Designing a Minibinder for Gene Product 88 Domain-Containing Protein

The target is Gene product 88 domain-containing protein, possibly a single domain of it: MEGKFVKNIKYYRDTVYEWNLPTGSTCPFALECKVTVDRLTGKFDVYKGQYKCYAAAPERFPAVREHRWRNFEYVKNNNIPIIPKDCKAIRIHSSGDFFNQQYFDMWVQLAKDNPNIEMWAYTKSIGYWVKRINDIPDNLVLTASFGGKTDDLINEYNLKNVIVYNDIATLKRLCKYQAMASGVN

The starting binder is: MEFTGSPVVIKADEIKFYRKKLEENGVPPSLIYDLESMDVKEAYHYYDENGKLVAVVVHTEKNQFIILVLN

Predicted structure:
């Protein structure tokens, strides 16, 4: 059974699609944000309850769970997603992550084969990216998301990255942006 | 990560006017869409000594600080 993209109406100026996988189960390098949802029951399993992954909440609906699991089975079996003909951009993984090197490489090749489609992903699976660091096409926009098991690679390879802090006191303690943020309040 | 120098401060009522500036600084359209979709209280744009945009910090209405480090 073919996997399917979901059209993203948030970006109404362009035809943007999303490719989603089941949360948690496809995120081998997630740590504090890891949430899994049982395919049959919809029961949530939250790592220590410290960080809520908003991507998991829609999986309370059986149709969303089955859609995401069908996508995972499709690509796990080395099938290539079929891009809709009207697609202009792809958000890779509003839910899920790159779960192995072969799957990461499939997206690299898909981006190379479709140079007029911008594809972007936030990922904690930094190792797969680094192993291909000199082979990422310009239309595949990767951003490292801090909070994973291999965050040391982000600074080591000077990767584009994103960090989220929930308060300025934490920001002040963790990075020199502390003085910067304090000075602009 | 460290950035030296004072940021360019962008207030909420100015955010929608900075799309062109982000594009001129090479920020991918996809990331600009994500930045525009946030409930932004203020943003802080950091430049290196050559005038290259190196970081965007977004302070959201929910008091999150989102730091996008560009390379």
């Amino acid at each position: 059974m073919e996997g399917k993209f979901v059209k993203n109406i948030k970006y109404y100026r362009d035809t943007v699609y999303e490719w989603n996988l089941p949360t948690g189960s496809t995120c081998p390098f997630a740590l504090e944000c890891k949430v899994t949802v049982d395919r049959l029951t919809g029961k949530f399993d939250v790592y220590k309850g410290q960080y809520k992954c908003y991507a998991a909440a829609p999986e309370r609906f059986p149709a969303v769970r089955e859609h995401r699991w069908r996508n995972f089975e499709y690509v796990k079996n080395n099938n290539i997603p079929i891009i809709p003909k009207d697609c202009k951009a792809i958000r890779i993984h509003s839910s899920g992550d790159f779960f192995n090197q072969q799957y990461f490489d499939m997206w690299v090749q898909l981006a190379k084969d479709n140079p007029n489609i911008e594809m972007w992903a936030y990922t904690k699976s930094i190792g797969y990216w680094v192993k291909r660091i000199n082979d990422i096409p310009d239309n595949l926009v990767l951003t490292a998301s801090f909070g994973g098991k291999t965050d040391d690679l982000i600074n080591e390879y000077n990767l584009k990255n994103v960090i989220v802090y929930n308060d300025i006191a934490t920001l002040k303690r963790l990075c020199k942006y502390q003085a910067m943020a304090s000075g602009v309040n | 990560m460290e950035f030296t120098g004072s940021p360019v401060v962008i207030k909420a009522d100015e955010i929608k006017f900075y799309r062109k500036k982000l594009e001129e600084n090479g920020v991918p359209p996809s990331l600009i869409y994500d930045l525009e979709s946030m409930d932004v209280k203020e943003a802080y744009h950091y430049y290196d000594e050559n005038g290259k945009l190196v970081a965007v910090v977004v302070h959201t209405e929910k008091n999150q600080f989102i730091i996008l480090v560009l390379n």

All structures here are computed, and each change in binding is a model's prediction about the interface, not a measurement.

Q: Round 1 makes S30E, L68V and N71S in the starting binder, our baseline. Ser30 hydrogen-bonds to target Glu118 and touches Trp120, Leu68 rests on target Lys160, and Asn71 hydrogen-bonds to target Asn158. What happens?

A: Predicted binding is much weaker, and no reliable complex emerges. Placing glutamate beside target Glu118 may cause repulsion, but the three mutations cannot be separated.

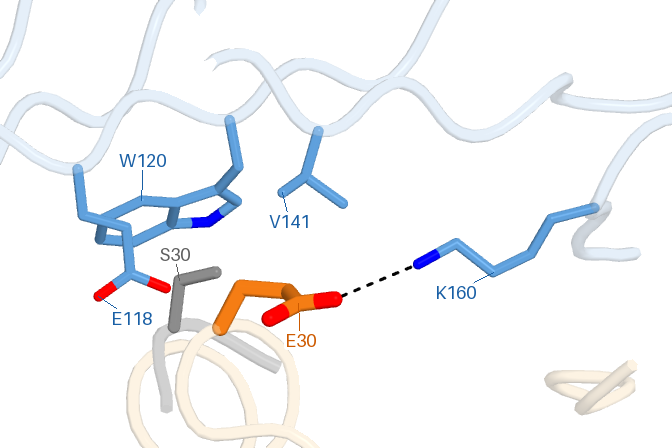
S30E near target Glu118, Trp120, Val141 and Lys160, with the old side chain gray, the new one orange and target residues blue. Only one of the repeated predictions is pictured each time, with dashes for its possible hydrogen bonds; the text counts only contacts that most of the models share.

Q: Round 2 tries P28K, Y46F and N71Y. Binder Pro28 lies against target Val141, Tyr46 grazes target Met180, and Asn71 bonds to target Asn158. How does binding respond?

A: Computed binding goes down. Lys28 keeps the Val141 contact and forms a salt bridge with target Asp138, while Phe46 still only grazes Met180. Tyr71 finds no steady partner, and the hydrogen bonds lost there and at binder Gln64 may outweigh the new charge pair.

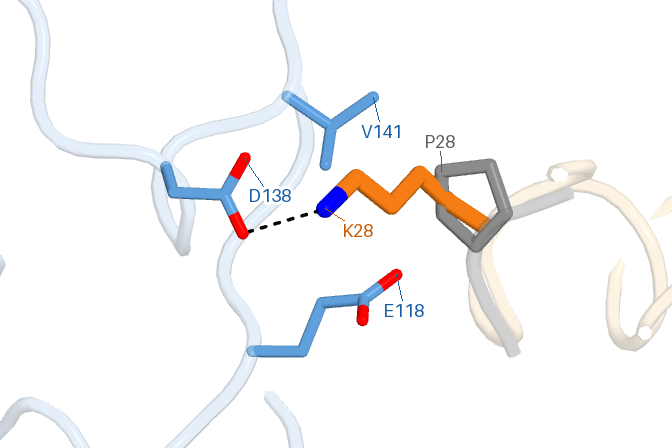
P28K with target Glu118, Asp138 and Val141.

Q: Round 3 makes I67P alone. Binder Ile67 pairs its backbone with target Ile163 and packs against Tyr165. What does proline do?

A: It is predicted to be tolerated, and the baseline stays. Proline has no backbone NH to donate, and the Ile163 pairing disappears. The binder shifts, losing its hydrogen bonds from Ser30 to target Glu118, but Pro67 meets target Tyr165, Leu171 and Cys175, which may compensate.

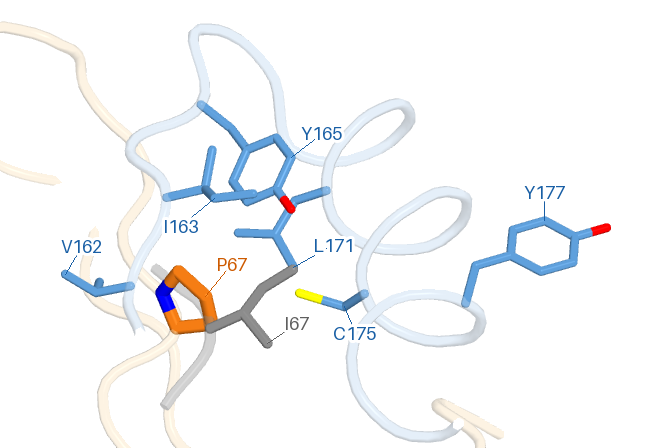
I67P among target Ile163, Tyr165, Leu171 and Cys175.

Q: Round 4 combines F3L, P7D and Y44E. Binder Phe3 and Pro7 brush target Tyr177 and Met180, respectively, and Tyr44 rests on target Val184. What is the effect?

A: The set is predicted to be very damaging, leaving no trustworthy pose. Two new negative charges near a largely hydrophobic patch are a plausible cause.

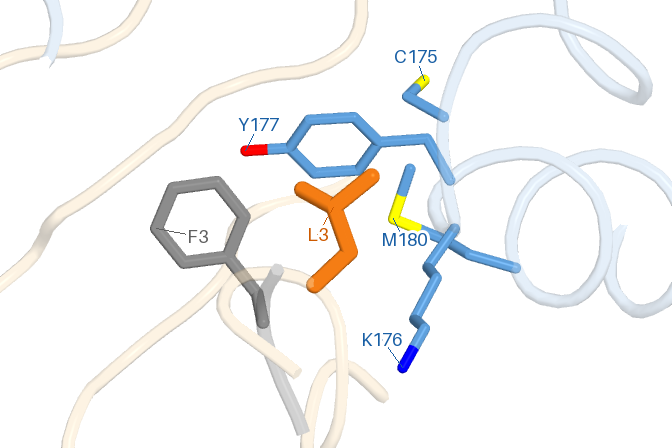
F3L, overlaid on the earlier pose, near target Lys176, Tyr177 and Met180.

Q: Round 5 brings D34N, Q64N and L70V. Binder Asp34 hydrogen-bonds to target Tyr11, Trp120 and Tyr122, Gln64 touches target Val164 and bonds to Asn166, and Leu70 leans on target Lys160. How do they fare?

A: Computed binding drops sharply, and the model cannot place the binder with confidence. Neutral asparagine may be a poorer acceptor than aspartate for that cluster of donors, though shortening the other two side chains could also matter.

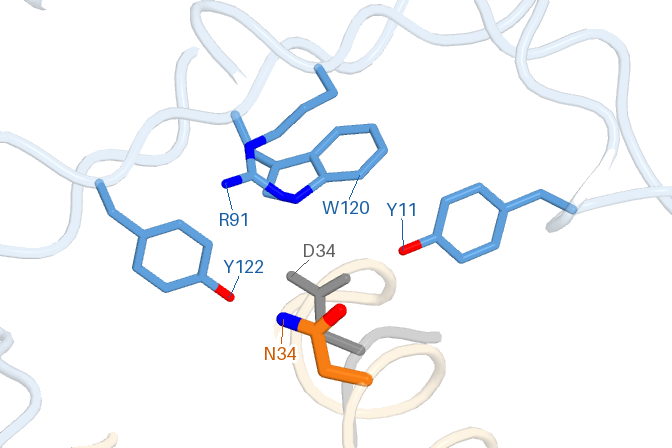
D34N, overlaid on the earlier pose, with target Tyr11, Arg91, Trp120 and Tyr122.

Q: Round 6 introduces S30Y, Y33R and Q64E. Binder Ser30 contacts target Glu118 and Trp120, its helix neighbor Tyr33 touches target Tyr11, and Gln64 meets target Val164 and Asn166. What follows?

A: Predicted binding is much stronger, and this becomes the baseline. Tyr30 keeps the backbone hydrogen bond to Glu118 and covers target Trp120 and Val141. Arg33 lies along target Tyr11, Ala89 and Trp120 and forms salt bridges with Asp14 and Glu118. Glu64 bonds to target Tyr54, and binder Lys16 and Arg19 gain contacts on the loop holding target Arg13. A ring on a hydrophobic surface and a positive charge between acids both seem good matches, but no mutation can claim the gain alone.

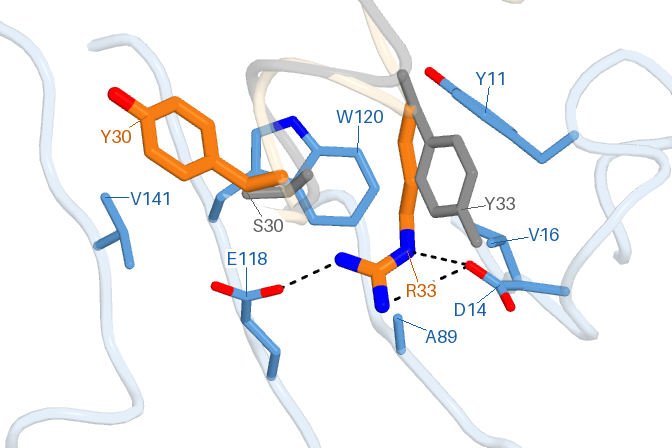
S30Y and Y33R with target Tyr11, Asp14, Glu118, Trp120 and Val141.

Q: Round 7 tests R19N, F65M and N71E. Binder Arg19 touches target Arg13 and pairs with Asp14. Phe65 bonds to the backbone of target Tyr165 and packs against Ile168, Leu171 and Val184, while Asn71 bonds to target Asn158. What results?

A: Computed binding goes far down. The binder moves, and neither Asn19 nor Glu71 holds a steady contact. Met65 retains the backbone bond but packs only against Leu171. Losing a salt bridge and a broad aromatic surface probably contributes.

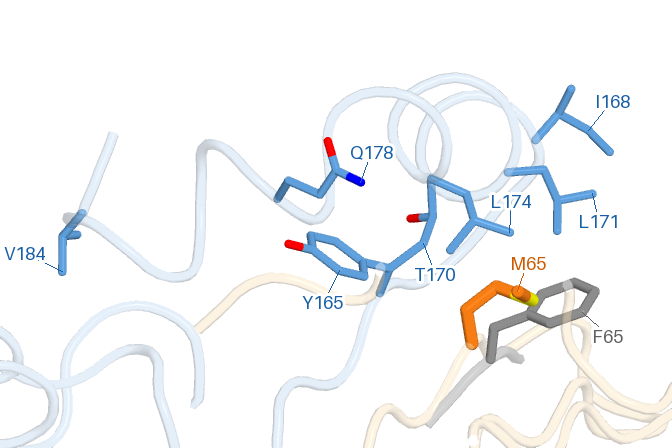
F65M near target Tyr165, Ile168, Leu171 and Val184.

Q: Round 8 makes F3N, F17Y and L68M. Binder Phe3 now rests on target Tyr177, Phe17 skims target Arg13, and Leu68 sits on target Val162. Does binding move?

A: Predicted binding is about the same, so the baseline stands. Asn3 lets go of Tyr177, Tyr17 still skims Arg13, and Met68 takes over the Val162 contact. The ring at position 3 appears dispensable, and one flexible hydrophobic residue seems to stand in for another at 68.

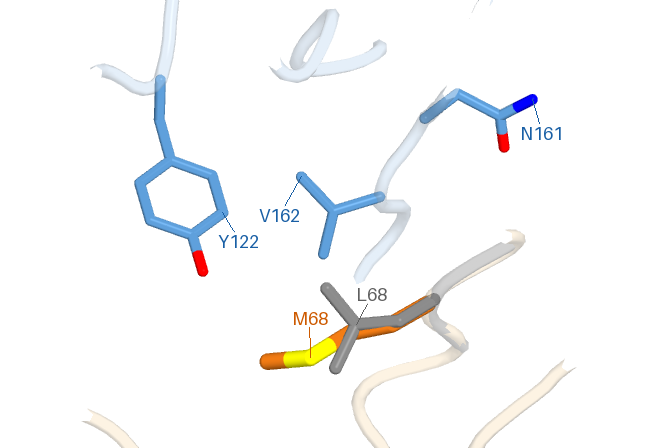
L68M beside target Tyr122, Asn161 and Val162.

Q: Round 9 tries Y30E, Y44W and E64N. Binder Tyr30 covers target Trp120 and Val141 and bonds to Glu118, Tyr44 touches target Ala181 and Val184, and Glu64 bonds to target Tyr54. What happens?

A: These are predicted to be highly damaging. Glu30 still touches Trp120 and Val141 and gains a salt bridge to target Lys160, but loses the Glu118 bond. Trp44 contacts target Gln178 instead of its old partners, and Asn64 makes only glancing contact. As in round 1, an acid at 30 may suit this surface poorly, though again it is not tested alone.

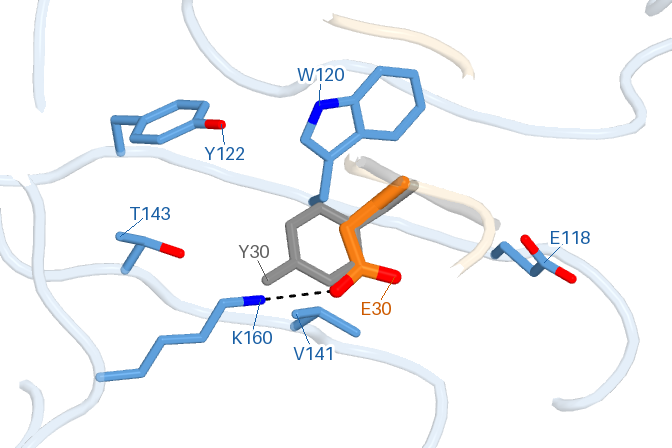
Y30E with target Glu118, Trp120, Val141 and Lys160.

Q: Round 10 combines R19K, R33S and V69F. Binder Arg19 pairs with target Asp14, Arg33 bridges target Asp14 and Glu118, and Val69 bonds to the backbone of target Asn161. What is the outcome?

A: Predicted binding is far weaker. The pose shifts, and Lys19 and Ser33 have no stable partners, while Phe69 keeps its backbone bond and adds contact with target Ile163. The lost salt bridges are the likeliest cause, since serine has neither the charge nor the reach of arginine.

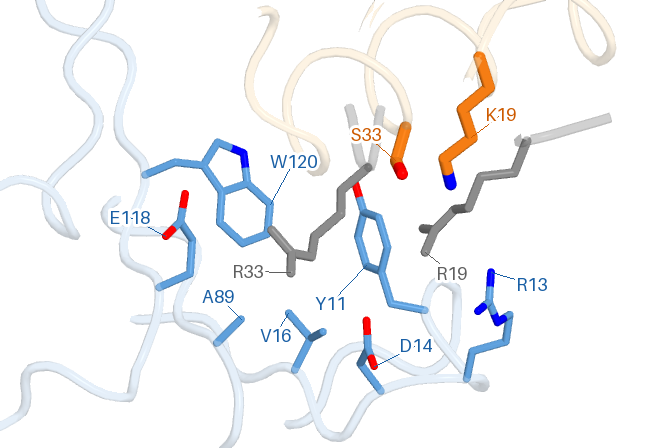
R33S and R19K near target Tyr11, Arg13, Asp14, Glu118 and Trp120.

Q: Round 11 makes D34G, Y46E and I67W. Binder Asp34 forms a salt bridge with target Arg91 and bonds to Trp120 and Tyr122, and Tyr46 rests on target Met180. Ile67 nestles among target Ile163, Tyr165, Leu171, Cys175 and Tyr177. How does the variant do?

A: Computed binding falls steeply, with no dependable pose to inspect. Each mutation is a suspect: glycine removes the polar contacts and can loosen a helix, glutamate brings charge to a hydrophobic contact, and tryptophan may crowd the pocket.

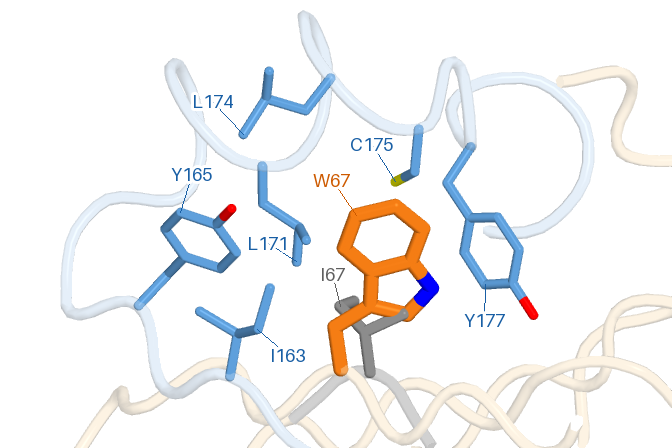
I67W among target Ile163, Tyr165, Leu171, Cys175 and Tyr177.

Q: Round 12 makes only Y30W. Binder Tyr30 lies on target Trp120 and Val141, with its backbone bonded to Glu118. What does a larger ring do?

A: It is predicted to be tolerated, with no clear gain, and Tyr30 stays. Trp30 preserves those contacts and also packs against target Glu118 and Lys160. Either ring apparently covers the part of the surface that matters.

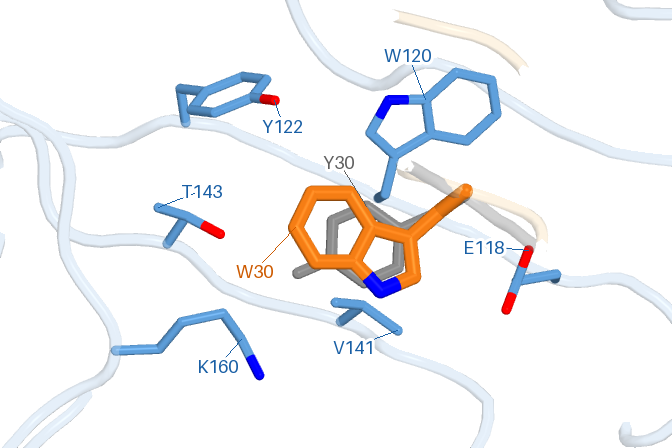
Y30W with target Glu118, Trp120, Val141 and Lys160.

Q: Round 13 tests I67V. Binder Ile67 pairs with the backbone of target Ile163 and packs against that residue, Tyr165, Leu171, Cys175 and Tyr177. What comes of removing one carbon?

A: The mutation is predicted to be advantageous and joins the baseline. Val67 keeps the backbone pairing and still touches Tyr165, Cys175 and Tyr177, but no longer packs against Ile163 or Leu171. The contacts alone do not explain the gain. Perhaps valine eases a tight fit while still favoring a strand, as proline does not.

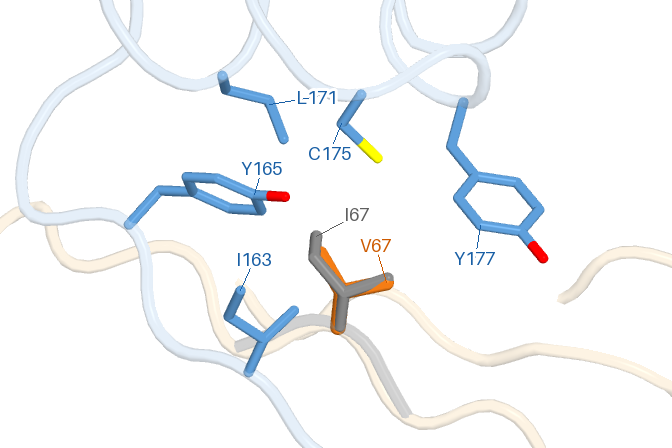
I67V among target Ile163, Tyr165, Leu171, Cys175 and Tyr177.

Q: Round 14 tries F17Y by itself. Binder Phe17, in the first helix, only skims target Arg13. Does a hydroxyl matter?

A: Computed binding holds steady, and Phe17 remains. Tyr17 is just as loosely associated with Arg13, suggesting that the hydroxyl finds nothing useful on the target.

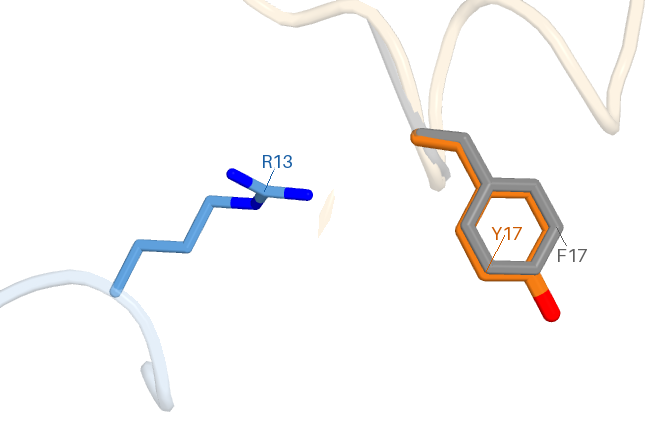
F17Y near target Arg13.

Q: Round 15 makes S37A. Binder Ser37 sits against target Lys10 and Tyr11. What changes?

A: Predicted binding is essentially unchanged, and the baseline keeps serine. Ala37 touches the same residues, and binder Asp34 picks up a hydrogen bond to Tyr11. The serine hydroxyl seems unnecessary here.

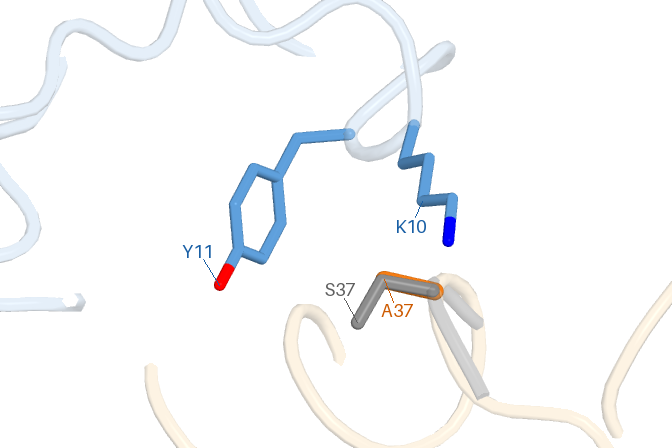
S37A against target Lys10 and Tyr11.

Q: Round 16 combines P7F, Y30N and S37M. Binder Pro7 has no steady partner, Tyr30 contacts target Glu118, Trp120 and Val141, and Ser37 touches target Lys10 and Tyr11. What is the result?

A: Predicted binding is weaker. Phe7 reaches target Tyr177 and Gln178, and Met37 meets target Tyr11 and Tyr12, but Asn30 holds only Trp120. The binder shifts, and its Arg19 loses the salt bridge to target Asp14. Removing the ring at 30 or adding bulk at 37 may unseat the helix.

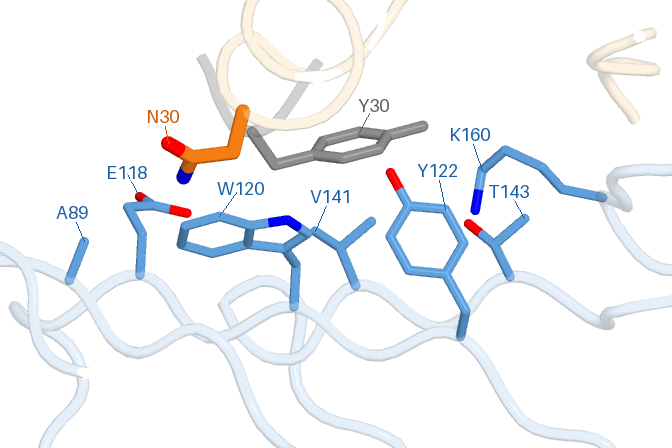
Y30N with target Glu118, Trp120 and Val141.

The best design comes from round 13 and carries S30Y, Y33R, Q64E and I67V. Its modelled interface is confident, and its predicted binding is much stronger than at the start.

Its sequence is: MEFTGSPVVIKADEIKFYRKKLEENGVPPYLIRDLESMDVKEAYHYYDENGKLVAVVVHTEKNEFIVLVLN

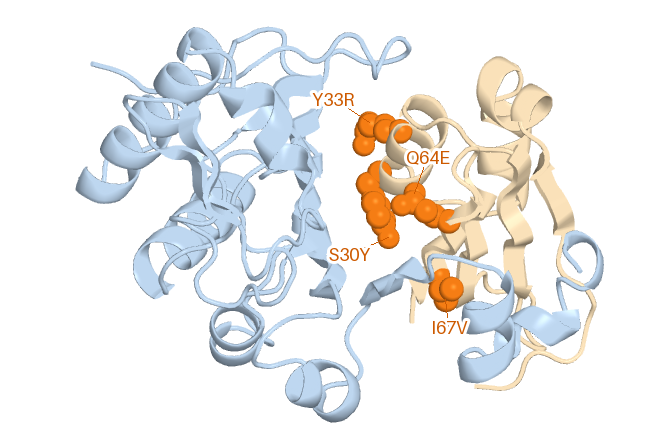
The whole final complex, with the target pale blue, the binder pale orange and side chains that differ from the start as orange spheres.

For this target, the predictions favor a binder that grips with both a helix and a strand. The helix does best with an aromatic residue at 30 over target Trp120 and Val141, arginine at 33 between target Asp14 and Glu118, and aspartate at 34 facing target Arg91, Trp120 and Tyr122. Serine or alanine serves at 37, and binder Arg19 adds another salt bridge to Asp14.

The strand pairs its backbone at 65, 67 and 69 with target Tyr165, Ile163 and Asn161. The favored side chains are phenylalanine at 65, compact valine at 67 and leucine or methionine at 68, with asparagine at 71 bonding to target Asn158. Nearby, binder Tyr44 and Tyr46 cover target Val184 and Met180.

The predictions argue against acids at 30, 44 or 46, tryptophan at 67, and replacing Arg19, Arg33, Asp34 or Asn71. Those warnings all come from combined mutations, so they are less certain than the preference for valine over isoleucine at 67, which is tested alone.